The target is an EfeO-type cupredoxin-like domain-containing protein from Corynebacterium.

Target sequence: MALLAVLGVAGVNLLHERRAPTPADQIFAVDVDVEGMHFIPDSVEVPAGKYLVIDLHNGDDQAHDLKVGDVETGRIEPGKSAKLNVGTVTKPIAGYCTIAGHKMRGMTFEVGVAQA

Starting nanobody, numbered sequentially rather than by an antibody scheme: QVQLVESGGGLVQAGGSLRLSCAASGRTFSNYAMGWFRQAPGKEREFVAAISRSGRITYYADSVKGRFTISRDNAKNTVYLQMNSLKPEDTAVYYCAAVDGASYYAGLSDEYDYWGQGTQVTVSS

All structures and effects described here are computed predictions, and none has been measured in the lab.

The first candidate carries Y105M in the binder's CDR3 loop. Tyr105 has no contacts to report, because the starting design cannot be placed reliably on the target. Computed binding goes up sharply. Met105 rests against the target's Gln26, Ile27, Phe28 and Lys50, where a flexible, nonpolar chain probably fits better than a rigid ring. This becomes the template, the best design so far and the base for further mutations.

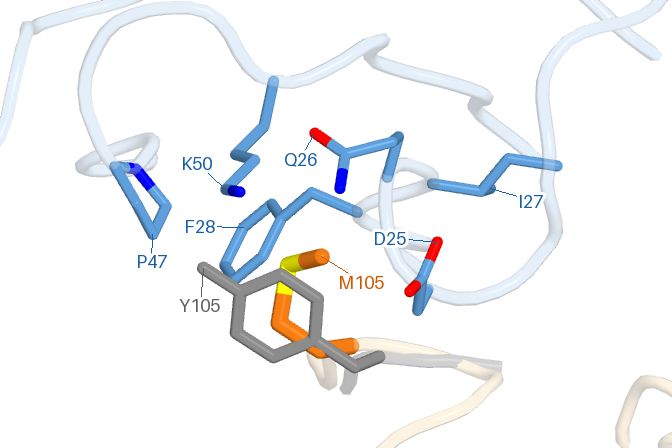
Y105M beside target Gln26, Ile27, Phe28 and Lys50, with the old side chain gray, the new one orange and target residues blue. In every panel, a dashed line is a polar contact in that particular model; the text counts only contacts that most of the models share.

Next come A102M and S103F together. The binder's Ala102 makes a backbone hydrogen bond with target Asp31, while Ser103 lies against target Phe28 and Val30. The pair scores far below the template. No dependable binding mode emerges, perhaps because this stretch has little room for bulk, though either mutation could be responsible.

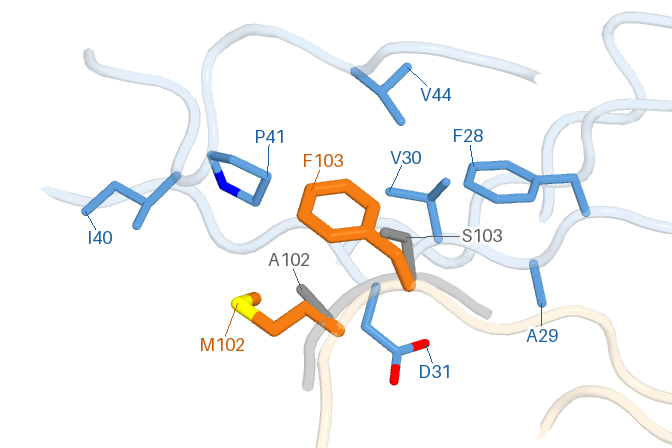
A102M and S103F near target Phe28, Val30 and Asp31.

A106F replaces a binder alanine whose backbone hydrogen-bonds to that of target Ile27. The result is a predicted loss. Phe106 keeps the bond and touches target Ile27 and Ala29, and binder Tyr59 picks up target Ala24, so the contacts alone do not explain the decline.

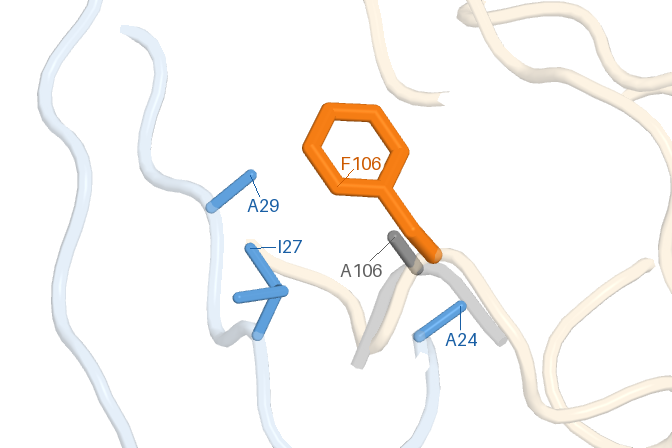
A106F near target Ala24, Ile27 and Ala29.

Another candidate combines M105F and A106S, changing the methionine that sits against target residues 26 to 28 and Lys50, and the alanine bonded to target Ile27. It is expected to be a much weaker binder. The complex no longer takes a clear shape. A ring at 105 may fit poorly, as tyrosine seemed to, but this pair cannot separate the two effects.

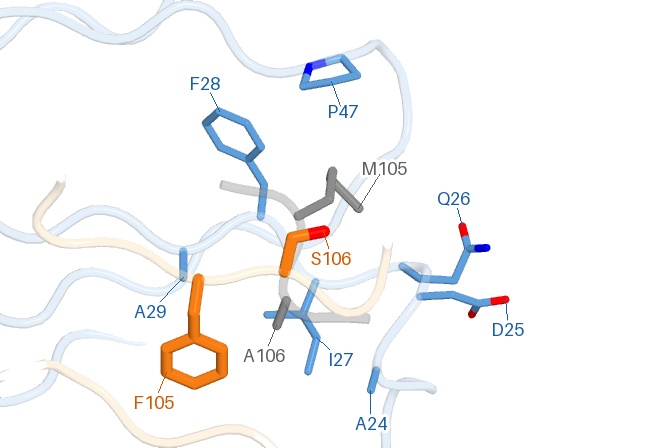
M105F and A106S laid onto the template's pose, near target Gln26, Ile27 and Phe28.

S103D puts a carboxylate where the binder's serine meets target Phe28 and Val30. Computed binding goes down steeply. The nanobody loses its defined position, plausibly because burying a charge against nonpolar residues costs too much.

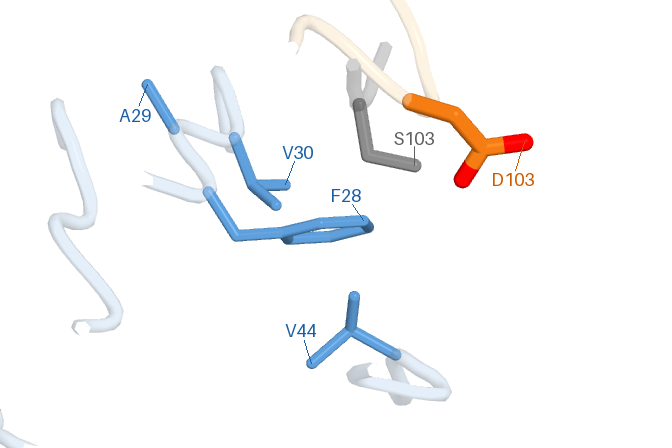
S103D beside target Phe28, Ala29 and Val30.

A106S now appears alone, adding a hydroxyl to the binder residue that pairs with the backbone of target Ile27. The predicted loss is large. With no convincing complex left, the likely lesson is that a polar group suits this greasy neighborhood poorly. This mutation could also account for the earlier result with M105F.

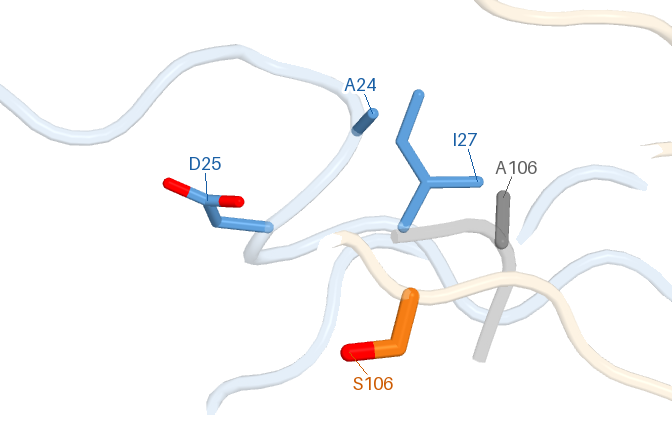
A106S near target Ala24, Asp25 and Ile27.

M105R swaps in arginine for the methionine touching target Gln26, Ile27, Phe28 and Lys50. It is predicted to diminish binding greatly. No reliable arrangement remains. Arginine is also long and flexible, so the probable trouble is its positive charge, next to nonpolar side chains and a lysine.

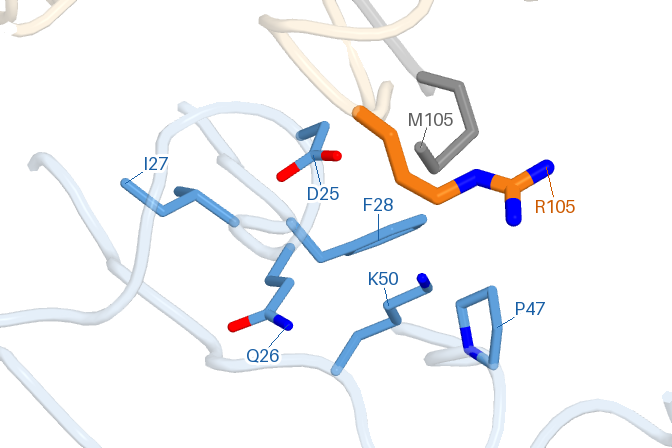
M105R near target Gln26, Ile27, Phe28 and Lys50.

In the binder's CDR2, S52R and R53D arrive together. Ser52 hydrogen-bonds to target Asp55, and Arg53 forms salt bridges with target Asp31 and Asp33. The candidate scores far below the template, and its placement becomes uncertain. Facing two aspartates with a third probably turns attraction into repulsion, although crowding by Arg52 may contribute.

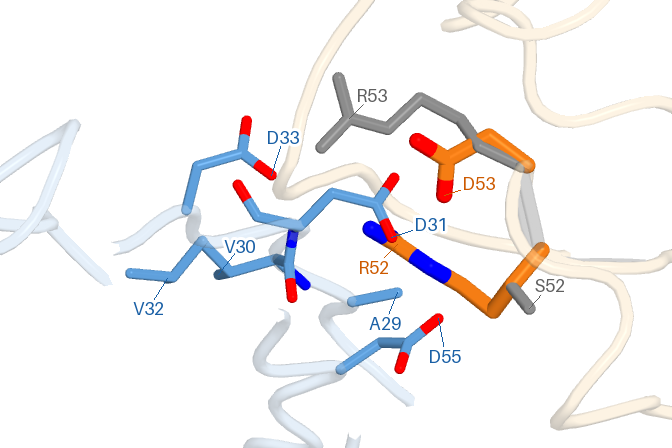
S52R and R53D laid onto the template's pose, near target Asp31, Asp33 and Asp55.

G107P changes a binder glycine that shares a backbone hydrogen bond with target Ala24. Computed binding drops a long way. The modelled partners find no clear fit, possibly because proline has no amide hydrogen to donate and cannot adopt many of glycine's backbone angles.

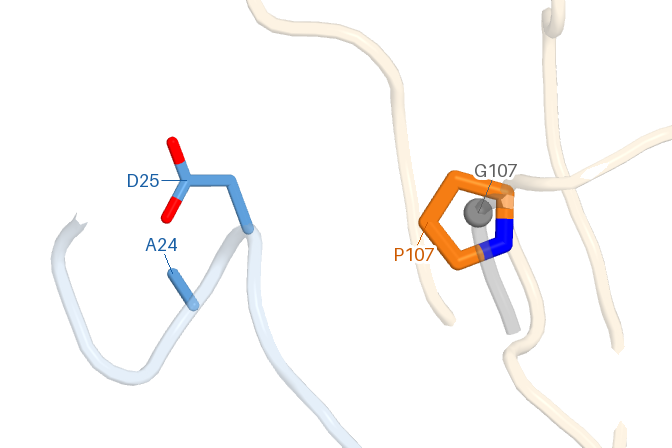
G107P beside target Ala24 and Asp25.

T58A trims a CDR2 threonine that has no consistent contact with the target. This brings a predicted gain. Ala58 makes no lasting contact either, but binder Tyr59 now leans on target Ala29, and binder Ala106 on target Ile27. The effect is presumably indirect, through a shift in how the loops settle. T58A joins Y105M in the template.

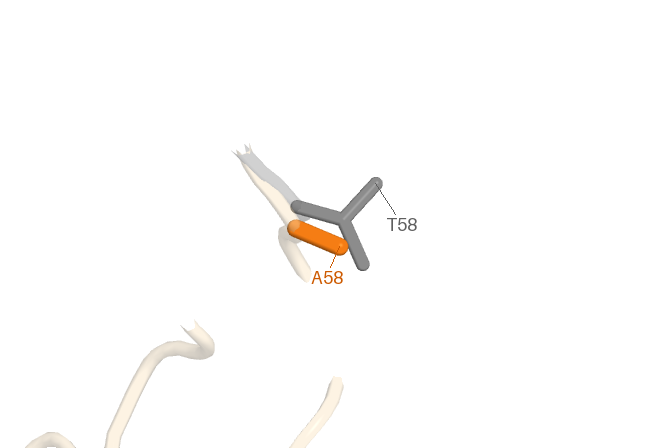
T58A, with no target residue close enough to be drawn.

Y104F removes the hydroxyl from a binder tyrosine that lies against target Ala29 and bonds to its backbone. The candidate scores below the new template. Phe104 keeps both interactions, but binder Ala106 stops packing against target Ile27. The hydroxyl may help position the loop, though no direct contact shows how.

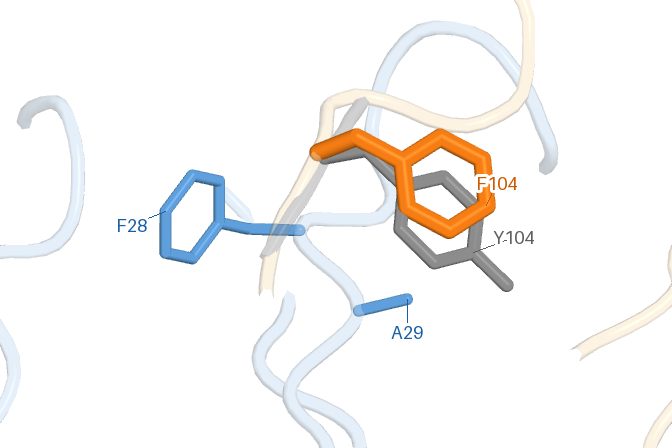
Y104F beside target Phe28 and Ala29.

S52N and S54E alter two CDR2 serines. In the current template, Ser52 only grazes target Asp55, while Ser54 hydrogen-bonds to it. Together they are predicted to boost binding. Asn52 hydrogen-bonds to both target Asp31 and Asp55, Glu54 has no regular partner, and binder Arg56 gains packing against Asp55. Asparagine's longer reach is an appealing explanation, but neither mutation is tried alone. Both enter the template.

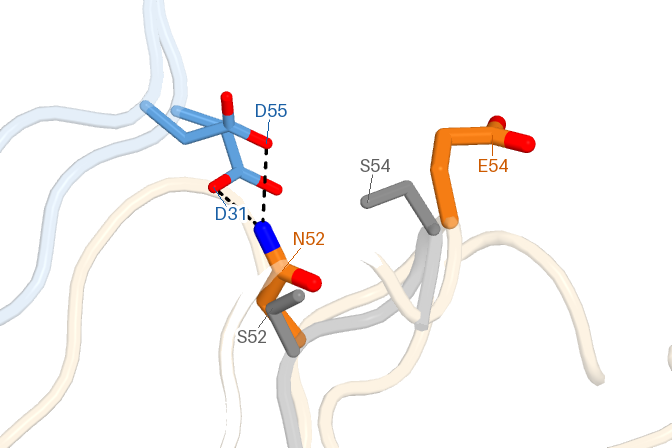
S52N and S54E near target Asp31 and Asp55.

Y104A takes away the binder ring at the position that packs and pairs with target Ala29. A much weaker binder is expected. No well-defined complex forms, which suggests that the ring supports this stretch even though alanine could make the same backbone bond.

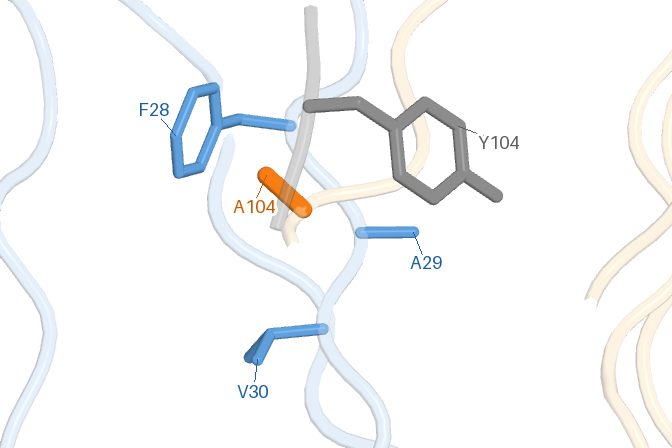
Y104A near target Phe28, Ala29 and Val30.

Y104V and A106M change the binder residues that pack against, and backbone-bond to, target Ala29 and Ile27 respectively. Computed binding goes down heavily. Both bonds survive, but binder Val104 and Tyr59 no longer pack against Ala29. Binder Met106 touches target Ile27 and Ala29, and binder Ile57 reaches target Ala29 and Val53. Losing the ring is a plausible cause, though the larger residue at 106 may share the blame.

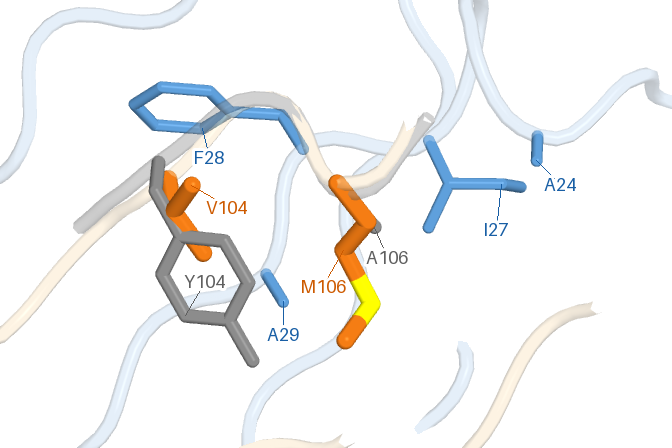
Y104V and A106M near target Ile27, Phe28 and Ala29.

I57F enlarges a CDR2 isoleucine that rests on target Asp55 and Lys83. The outcome is a large predicted loss. Phe57 adds contacts with target Ser81 and Ala82, and binder Tyr59 gains a hydrogen bond to Asp55. However, that aspartate loses its hydrogen bond with binder Asn52 and its salt bridge and packing with binder Arg56, while binder Glu54 ends up near the like charge of target Asp33. The ring seems to disrupt a polar network worth more than the added packing.

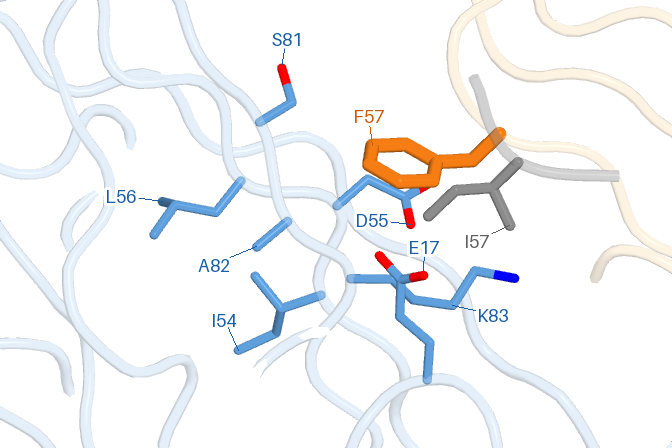
I57F near target Asp55, Ser81, Ala82 and Lys83.

Y59I replaces a binder tyrosine that spans target Ile27, Ala29 and Val53. It is predicted to diminish binding. Ile59 touches target Ala24 and Ile27 instead, and although binder Ile57 takes up Val53, binder Ala106 loses its packing against Ile27. The broad ring probably covers this patch better than a short, branched chain.

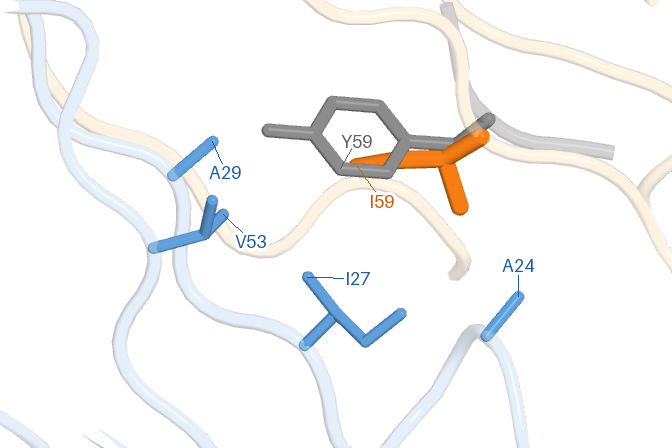
Y59I near target Ala24, Ile27, Ala29 and Val53.

The best design overall carries S52N, S54E, T58A and Y105M. It has a confidently modelled interface and is expected to be a far stronger binder than the starting nanobody.

Final sequence: QVQLVESGGGLVQAGGSLRLSCAASGRTFSNYAMGWFRQAPGKEREFVAAINREGRIAYYADSVKGRFTISRDNAKNTVYLQMNSLKPEDTAVYYCAAVDGASYMAGLSDEYDYWGQGTQVTVSS

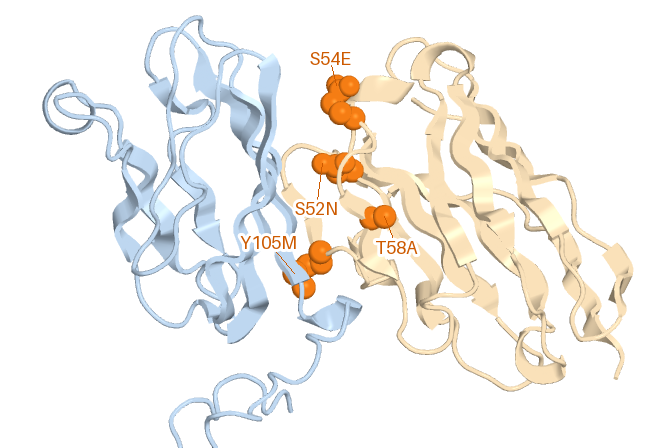
The final complex, with the target pale blue, the binder pale orange and side chains that differ from the start as orange spheres.

Against this target, the predictions favor a CDR3 that runs along an exposed strand, with binder positions 102, 104, 106 and 107 making backbone bonds to target Asp31, Ala29, Ile27 and Ala24. The preferred side chains are a small, uncharged serine at 103, tyrosine at 104, a flexible, nonpolar methionine at 105, alanine at 106 and glycine at 107.

In CDR2, they favor polar partners for the target's Asp31 and Asp55, supplied by binder Asn52, Arg53 and Arg56. Isoleucine at 57 leaves that network intact, alanine at 58 seems to help indirectly, and tyrosine at 59 covers the target's nonpolar Ile27, Ala29 and Val53. They disfavor the charges tried at 103 and 105, polarity or bulk at 106, proline at 107, a ring at 57, and the removal of either tyrosine. Extra contacts alone do not ensure better computed binding.